The target is a protein with a ferrous iron transporter FeoA-like domain from an unclassified Helicobacter; the sequence shown may be one domain of it. FeoA proteins are small partners of the bacterial ferrous iron uptake system.

Target sequence: MTLINAVHGKYYKIDKIDTKNQELINRFMSLGVYEGTVVTPAFETSLKQTYSVYIDGMQVALRRSEAKIIYIEEVVGEAVDNA

The binder is an antibody Fv, a VH paired with a VL, each numbered sequentially along its own chain.

Starting design, VH then VL: VH: QVQLQESGAELVRPGASVKLSCKASGYTFTRGSMNWVKQRPGQGLEWIGNIFVGNENINYNQKFKDKATLTVDKSSNTAYIQLSSPTSEDSAVYYCTRTINLRFYWGQGTTLTVSA VL: DIQLTQSPALMSASPGEKVTMTCSASSSVPLFYWYQQKPRSSPKPWIYLTSFLESGVPARFSGSGSGTSYSLTISSMEAEDAATYYCQQANSPPFTFGGGTKLELK

Structure prediction before any mutation:
Amino acid sequence: MTLINAVHGKYYKIDKIDTKNQELINRFMSLGVYEGTVVTPAFETSLKQTYSVYIDGMQVALRRSEAKIIYIEEVVGEAVDNA
Amino acid sequence: QVQLQESGAELVRPGASVKLSCKASGYTFTRGSMNWVKQRPGQGLEWIGNIFVGNENINYNQKFKDKATLTVDKSSNTAYIQLSSPTSEDSAVYYCTRTINLRFYWGQGTTLTVSA
Amino acid sequence: DIQLTQSPALMSASPGEKVTMTCSASSSVPLFYWYQQKPRSSPKPWIYLTSFLESGVPARFSGSGSGTSYSLTISSMEAEDAATYYCQQANSPPFTFGGGTKLELK
């Protein structure tokens, strides 16, 4: 599943980011968005073109086109990785 | 293993600027944010601000915006807080705390004493 | 700024008693944390993201809540649990703390 399917109130670990666009990868890295990052939706799920998530002390706004290439896995009952 | 080693206790005169340090290890320094927290003797905890090392964004608690300056040195994996024009109200323990994957990791704290 | 109000400010419990303390927020704060602090020691991360126990925290501790209302529960008080507990939100800067609940052994 991708970040566009993330449910508010749940926590997710980024599995992969499906792009070879270096400018987009660099933008994601500057926002703390890369594999292994834990995120949670800032708002209830919406059909809007902007997805906001919390990452390590920041609220980060992503376009739908960005969110749909970020693959996630739900973190349930487990300790969140430090890394 | 995330480790945060803060500088040793400081005793300064009022008005003498002071800079406290927090050296990080056990993770990629440019990930996440470094926060600073103040605790006066017998008092609660106050969040001062943070710096997100990856994009260099800084958030200050408005209460501390004219008191504290947050910086980082990526070559030494060290975060700093500089306190301008210290007064007795600035005497406290200062903690650095690291946010990684929505969890906080804490240094041991640095005691600052401002005394004439 | 989001205000966190902890209740009670001071409480005591005998060994074996169930302890519940609360923290209420002035607005919804899904990123919510608890700390334990003993005298002459730094605050220790205790519960993260509402309900996850930090490493080494005894299983008698639990956290719960959502929106604006959060609680920390000790199922059976032990002497080592006497400490001051702080809540914190990391939803929006400034990442404010509650005023603390001091828990004493009766």

The site on the target is built mostly from strands, including Tyr11, Val38 to Pro41, Tyr54, Ile55 and Met58. A short helical stretch, Met29 to Leu31, lies at one side, and loops supply Asp56, Gly57 and Val76 to Asn82. It therefore offers greasy and aromatic surface, exposed backbone and a few acidic groups.

All of this is in silico: the structures are modelled, and the outcomes come from a model's scoring of the interface, not from measurement. The starting design is the first template. Each variant is compared with the current template, and replaces it only if predicted to be better.

## Variant 1: VH p.Arg103His

Briefly: VH p.Arg103His and binding?

Prediction: Impairs it. The template stays.

Arg103 is in CDR-H3, where its side chain hydrogen-bonds to the backbone of target Val80 and packs against that residue. The His103 variant has no reliable modelled pose, so its contacts can't be read. Histidine is shorter, and may not reach Val80 as well.

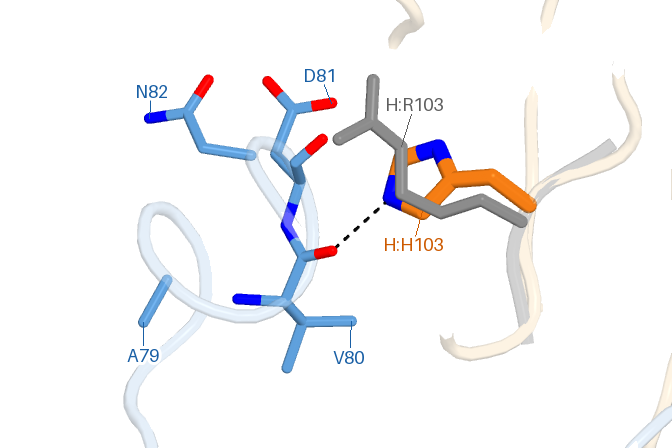
VH p.Arg103His near target Val80, Asp81 and Asn82, with the old side chain gray, the new one orange and the target blue. Each close-up shows one of several predicted models, with close polar atoms joined by dashes; the text follows the consensus of the predictions, so the two can differ.

## Variant 2: VH p.Gly32Pro

Could you say whether VH p.Gly32Pro is a favourable change for binding the target?

Prediction: No, unfavourable. The template is unchanged.

Gly32 is in CDR-H1 and only grazes target Asp56, so little direct contact is at stake. The proline variant lacks a dependable pose. A likely reason is that proline is bulkier and more rigid than glycine, which could disturb the loop.

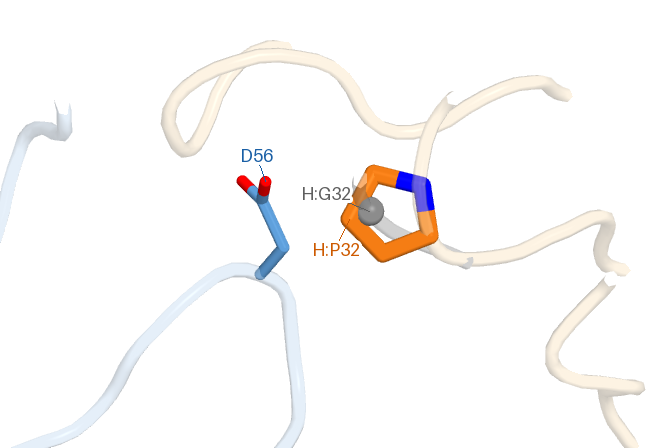
VH p.Gly32Pro beside target Asp56.

## Variant 3: VH p.Gly54Pro

Hey, VH p.Gly54Pro: good idea or bad idea for binding?

Prediction: Good idea; affinity rises by a large margin. Pro54 joins the template.

Gly54, in CDR-H2, makes no lasting contact with the target. Pro54 packs against target Ser30 and Gly32, at the helical edge of the site. Glycine has no side chain to offer, so the gain plausibly comes from the new nonpolar surface.

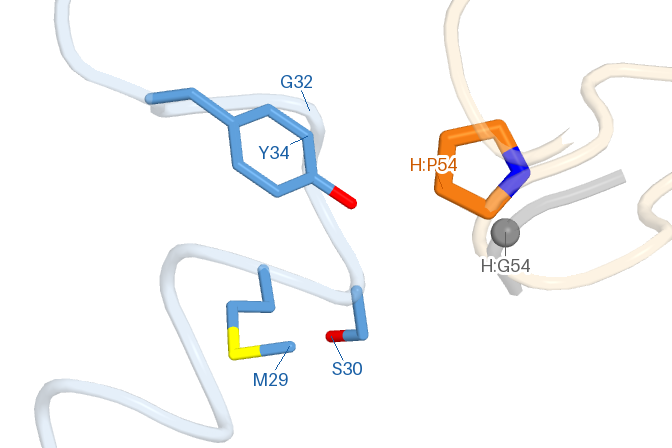
VH p.Gly54Pro near target Met29, Ser30, Gly32 and Tyr34.

## Variant 4: VH p.Tyr27Leu/p.Ile100Lys

Does VH p.Tyr27Leu/p.Ile100Lys strengthen the binding of the binder to the target?

Prediction: No, binding stays about the same. Neither swap is kept.

Tyr27 (CDR-H1) brushes target Ala83, and Leu27 loses even that. Ile100 (CDR-H3) touches Asp56 lightly, while the side chain of Lys100 hydrogen-bonds to the backbone of target Asn82. The new bond may offset a small loss elsewhere, but the pair can't show what each swap does alone.

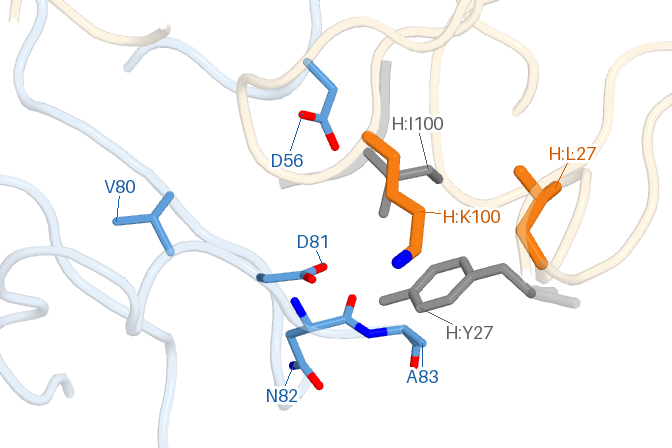
VH p.Tyr27Leu and p.Ile100Lys near target Asp56, Asp81, Asn82 and Ala83.

## Variant 5: VH p.Gly32Thr/p.Asn55Gly

Briefly: VH p.Gly32Thr/p.Asn55Gly and binding?

Prediction: Impairs it. The template stays.

Thr32 gives up Gly32's slight contact with target Asp56. In CDR-H2, Asn55 packs on Ser30 and its side chain hydrogen-bonds to that residue's backbone; Gly55 merely grazes it. VH Leu102 also lets go of Val38. New hydrogen bonds from VH Arg98 and Arg103, to the backbones of Asn82 and Val80, don't rescue the prediction. Losing the asparagine side chain may contribute, but the two swaps are not separated here.

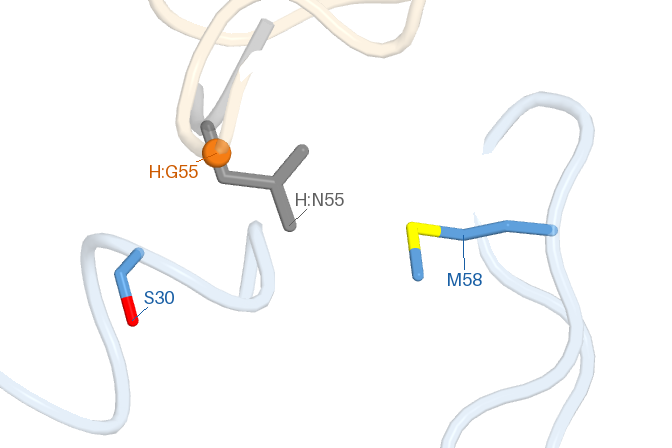
VH p.Asn55Gly, one of the two swaps, near target Ser30 and Met58.

## Variant 6: VH p.Ser33Lys/p.Thr99Arg

Could you say whether VH p.Ser33Lys/p.Thr99Arg is favourable for binding the target?

Prediction: No, strongly unfavourable. Neither swap is carried forward.

Both template residues meet target Asp56: Ser33 (CDR-H1) by a side-chain hydrogen bond to its backbone, Thr99 (CDR-H3) by packing. The variant has no trustworthy pose. Positive charge might seem welcome beside an aspartate, but both new side chains are much longer, and crowding is a plausible cause. Which swap does the harm is not yet clear.

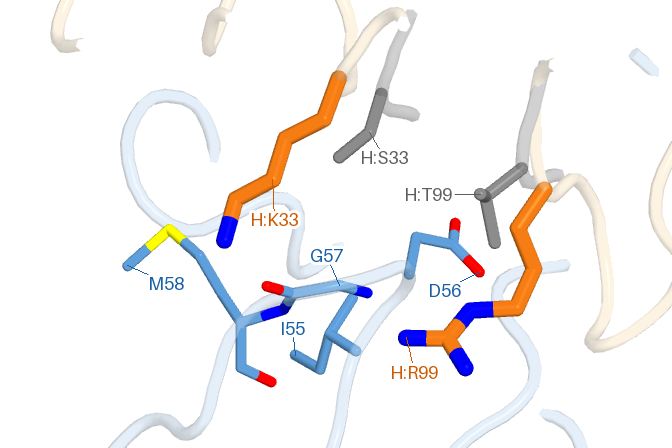
VH p.Ser33Lys and p.Thr99Arg, laid onto the earlier design's pose, near target Ile55, Asp56, Gly57 and Met58.

## Variant 7: VH p.Leu102Ile

Hey, VH p.Leu102Ile: good idea or bad idea for binding?

Prediction: Bad idea; binding drops. Leu102 remains.

Leu102, in CDR-H3, packs on target Tyr11, Val38 and Thr40, and its backbone hydrogen-bonds to Asp56. Ile102 keeps the backbone bond but packs only on Val38. VL Leu31 picks up Tyr11 and Thr40, yet VH Asn55 stops packing on Ser30 and VL Asn91 loses its hydrogen bond to Tyr54. Isoleucine is equally greasy, so its different shape probably matters.

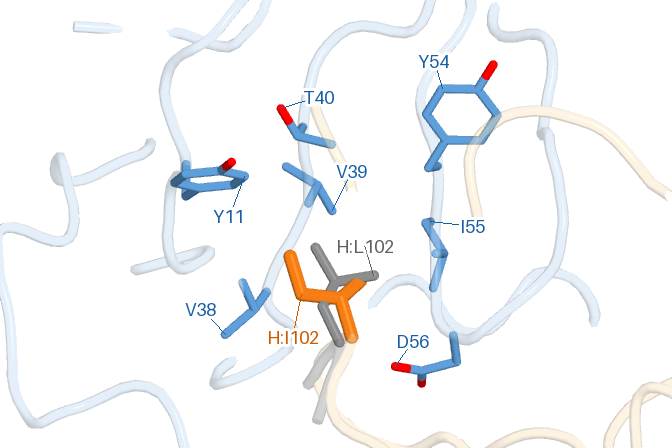
VH p.Leu102Ile among target Tyr11, Val38, Thr40 and Asp56.

## Variant 8: VH p.Arg31Lys with VL p.Thr50Tyr

Does VH p.Arg31Lys with VL p.Thr50Tyr strengthen the binding of the binder to the target?

Prediction: No, binding gets weaker. The template holds.

In CDR-H1, Lys31 still packs on target Tyr34, as Arg31 does. In CDR-L2, Thr50 makes no steady contact, and Tyr50 adds only a light touch on target Tyr11. These contacts don't explain the drop, and the pair can't say which swap causes it.

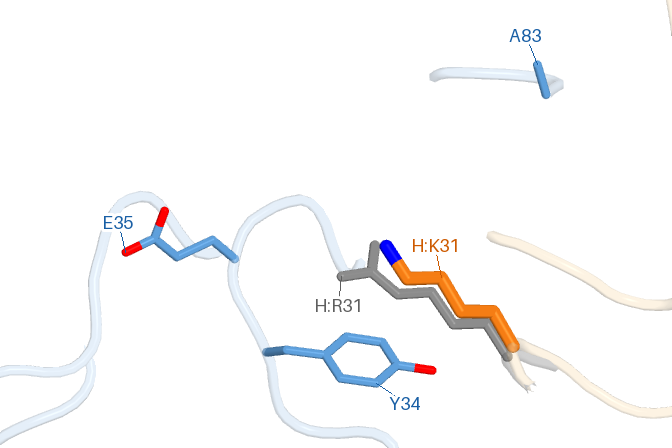
VH p.Arg31Lys, one of the two swaps, near target Tyr34, Glu35 and Ala83.

## Variant 9: VH p.Asn55Gly

Briefly: VH p.Asn55Gly on its own, and binding?

Prediction: No effect to speak of. Asn55 stays in the template.

Asn55 loses its side-chain hydrogen bond to the backbone of target Ser30, and its packing there. Gly55 instead forms a backbone-to-backbone hydrogen bond with Ser30, and VH Asn57 now packs on Met58. Those gains may balance the loss. Since this swap alone is roughly neutral, the drop in variant 5 points to p.Gly32Thr, or to the two together.

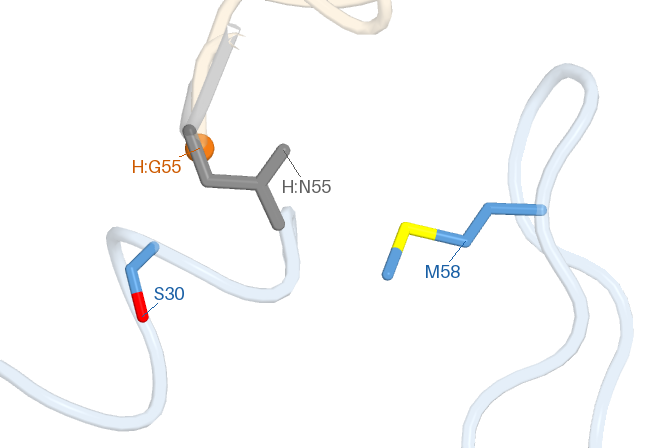
VH p.Asn55Gly on its own, near target Ser30 and Met58.

## Variant 10: VL p.Phe52Asp

Could you say whether VL p.Phe52Asp is a favourable change for binding the target?

Prediction: No, very unfavourable. Phe52 is retained.

VL Phe52, in CDR-L2, packs on target Tyr11. The Asp52 variant gives no pose worth reading. Aspartate is small and negatively charged, so it presumably can't replace the greasy, aromatic surface that phenylalanine lays against the tyrosine.

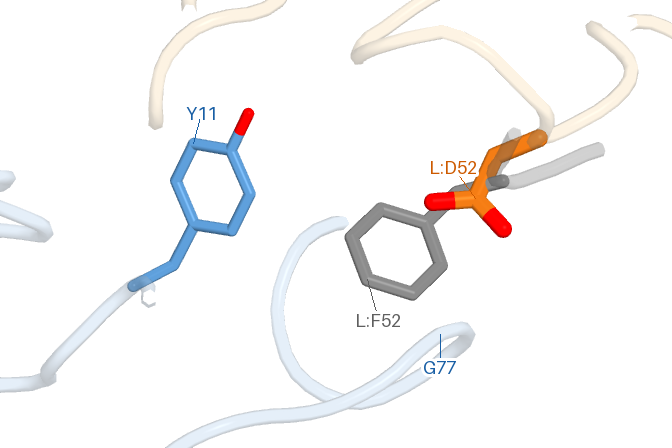
VL p.Phe52Asp near target Tyr11 and Gly77.

## Variant 11: VH p.Ser33Lys

Hey, VH p.Ser33Lys by itself: good idea or bad idea for binding?

Prediction: Bad idea; binding drops sharply. Ser33 stays.

Here Thr99 is untouched, and the modelled pose is still unreliable. The lysine swap is therefore enough for a large predicted loss, although variant 6 still leaves p.Thr99Arg unjudged. Lysine's bulk again looks a likely problem where serine bonds to the backbone of target Asp56.

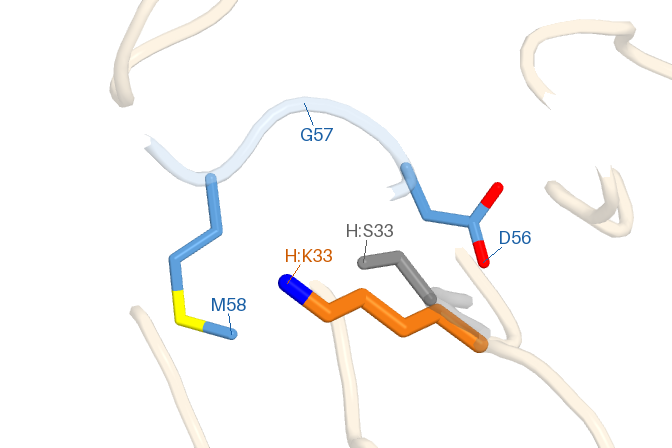
VH p.Ser33Lys alone, near target Asp56, Gly57 and Met58.

## Variant 12: VL p.Pro30Val

Does VL p.Pro30Val strengthen the binding of the binder to the target?

Prediction: Yes, it strengthens binding. Val30 enters the template beside VH Pro54.

Pro30, in CDR-L1, only skims target Tyr11 and Tyr54. Val30 packs on His8 and Tyr54, and its backbone hydrogen-bonds to Tyr11. Its neighbour VL Leu31 also gains packing on Thr40. Proline has no backbone N-H to give, so valine may simply allow bonding that proline can't.

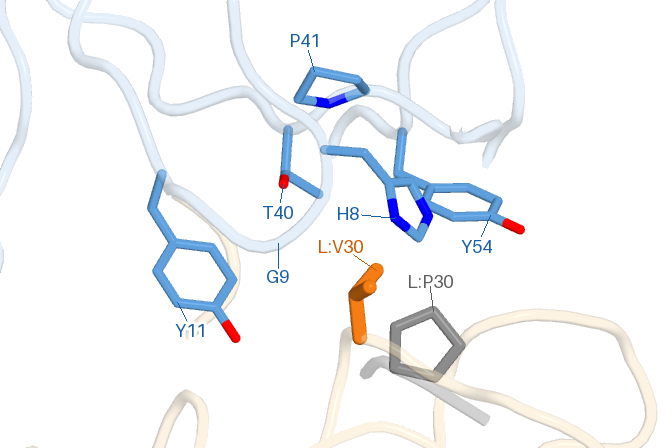
VL p.Pro30Val near target His8, Tyr11, Thr40 and Tyr54.

## Variant 13: VL p.Leu31Gly

Briefly: VL p.Leu31Gly and binding?

Prediction: Impairs it badly. Leu31 is kept.

Leu31, also in CDR-L1, packs on target Thr40 and Tyr54; Gly31 just grazes Tyr11. VH Pro54 lets go of Ser30, and VH Leu102 of Val39 and Ile55. New hydrogen bonds from VH Arg31 to Tyr34 and VH Asn50 to the backbone of Gly57 don't compensate. Removing a greasy side chain from this spot is the likely cost.

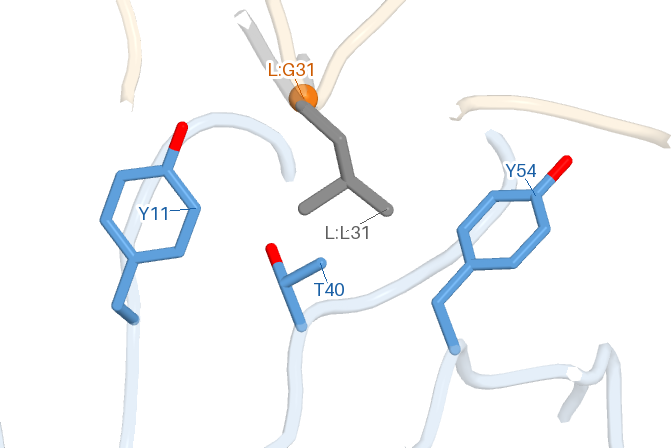
VL p.Leu31Gly near target Tyr11, Thr40 and Tyr54.

## Variant 14: VH p.Ser33Leu

Could you say whether VH p.Ser33Leu is a favourable change for binding the target?

Prediction: No, markedly unfavourable. The template is unchanged.

Leu33 packs on target Gly57 but can't make serine's side-chain hydrogen bond to the backbone of Asp56. Contacts nearby go too: Pro54's packing on Ser30, Asn55's bond to Ser30 and Leu102's backbone bond to Asp56. As with lysine, a larger side chain seems to fit poorly here.

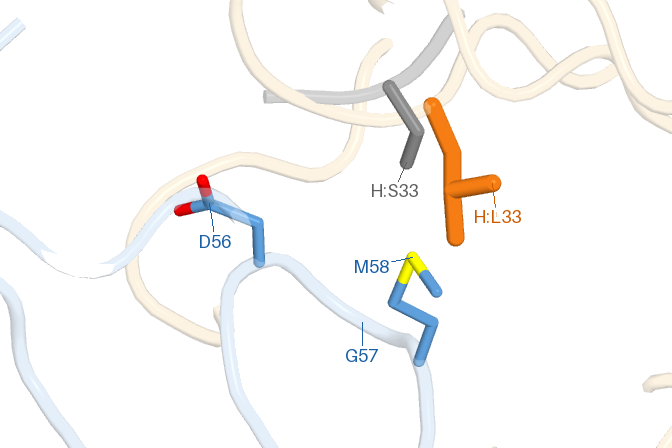
VH p.Ser33Leu near target Asp56, Gly57 and Met58.

## Variant 15: VH p.Val53Leu with VL p.Asn91Asp

Hey, VH p.Val53Leu with VL p.Asn91Asp: good idea or bad idea for binding?

Prediction: Good idea; affinity rises. Both swaps join the template.

In CDR-H2, neither Val53 nor Leu53 holds a steady target contact. In CDR-L3, Asp91 keeps packing on target Tyr54 but loses asparagine's hydrogen bond to it. VH Pro54 regains packing on Gly32. The contacts don't really account for the gain, and the credit can't be divided.

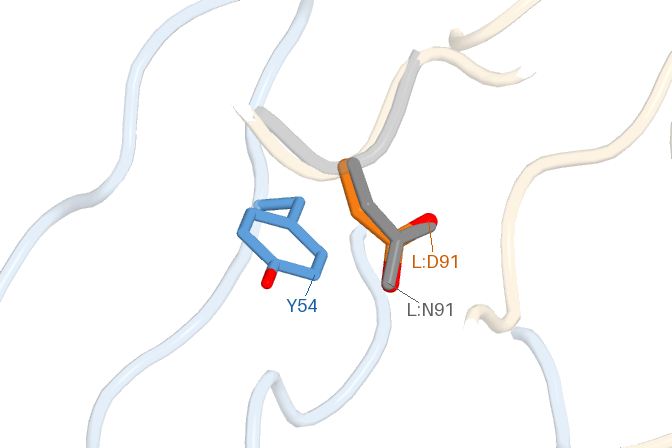
VL p.Asn91Asp, one of the two swaps, beside target Tyr54.

## Variant 16: VH p.Pro54Ala/p.Leu102Asn

Does VH p.Pro54Ala/p.Leu102Asn strengthen the binding of the binder to the target?

Prediction: No, binding gets weaker. Pro54 and Leu102 remain.

Ala54 still packs on target Ser30 but not on Gly32. Asn102 trades leucine's packing on Val38, Val39, Thr40 and Ile55 for side-chain hydrogen bonds to the backbones of Val38, Tyr54 and Asp56. Those extra bonds don't pay off in the prediction, perhaps because a polar group suits this greasy patch less well. The two swaps' shares stay unknown.

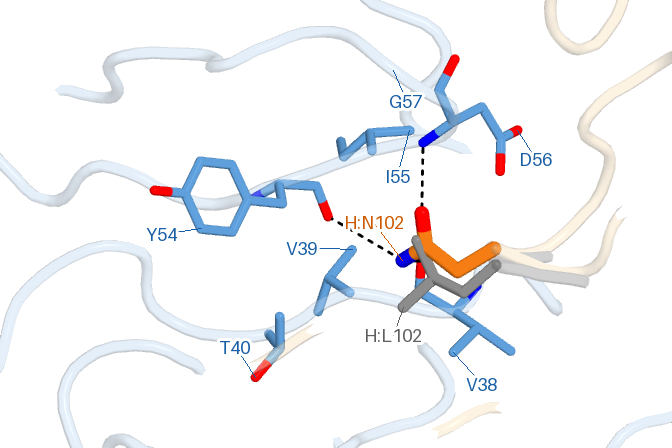
VH p.Leu102Asn, one of the two swaps, among target Val38, Val39, Thr40, Ile55 and Asp56.

## Variant 17: VH p.Ser33Asn

Briefly: VH p.Ser33Asn and binding?

Prediction: Impairs it severely. Ser33 stays in the template.

Asn33 keeps the side-chain hydrogen bond to the backbone of target Asp56. VH Arg103 even gains a salt bridge with Asp81, and VL Asp91 a hydrogen bond to Tyr54. The listed contacts therefore don't explain the loss. Size is the one reason that fits lysine, leucine and asparagine alike: each is larger than serine.

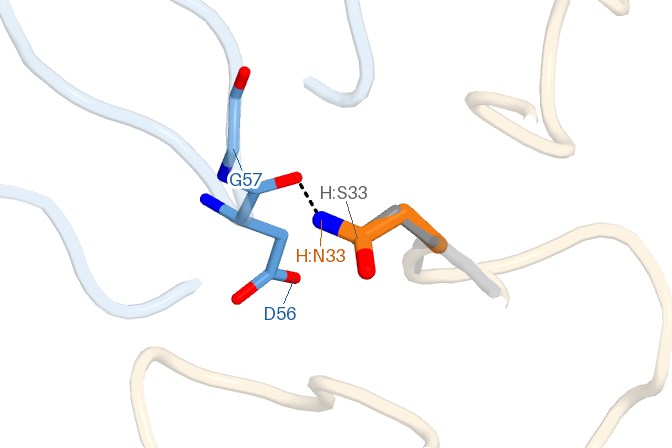
VH p.Ser33Asn near target Asp56 and Gly57.

## Where the template ends up

The overall best design carries VH p.Val53Leu/p.Gly54Pro and VL p.Pro30Val/p.Asn91Asp. It is predicted to bind far better than the starting design, with a confident modelled interface.

Final design, VH then VL: VH: QVQLQESGAELVRPGASVKLSCKASGYTFTRGSMNWVKQRPGQGLEWIGNIFLPNENINYNQKFKDKATLTVDKSSNTAYIQLSSPTSEDSAVYYCTRTINLRFYWGQGTTLTVSA VL: DIQLTQSPALMSASPGEKVTMTCSASSSVVLFYWYQQKPRSSPKPWIYLTSFLESGVPARFSGSGSGTSYSLTISSMEAEDAATYYCQQADSPPFTFGGGTKLELK

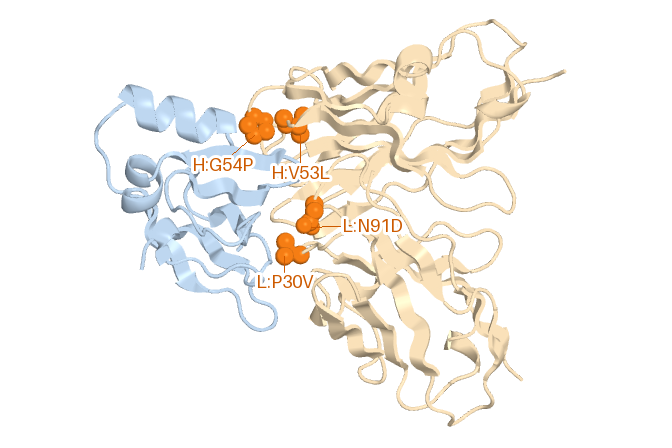
The whole final complex, target pale blue and binder pale orange, with the side chains that differ from the start as orange spheres.

## What this target wants from a binder

The predictions favor greasy side chains against the strands. VH Leu102 covers Val38, Val39, Thr40 and Ile55, and even isoleucine is predicted to be worse there. VL Leu31 belongs on Thr40 and Tyr54, and VL Phe52 on Tyr11; glycine at the first and aspartate at the second are costly. VL position 30 favors valine over proline.

At the helical edge, VH position 54 favors proline over glycine. Alanine has been tried only alongside p.Leu102Asn, so its own effect is open. Neighbouring Asn55 tolerates glycine.

Near Asp56, VH Ser33 should stay small and polar: all three larger replacements are predicted to do great harm, even the one that keeps the hydrogen bond. VH Gly32 is best left alone, since proline is unfavourable and threonine is suspect. VH Arg103 is preferred to histidine beside Val80.

Some doubts remain. VH Leu53 and VL Asp91 help as a pair, and VH p.Arg31Lys and VL p.Thr50Tyr hurt as a pair, with no way to divide either result. The broader caution is to avoid bulk at VH Ser33, and not to trade greasy packing for polar groups on the strands. Whether any of these designs really binds is unknown.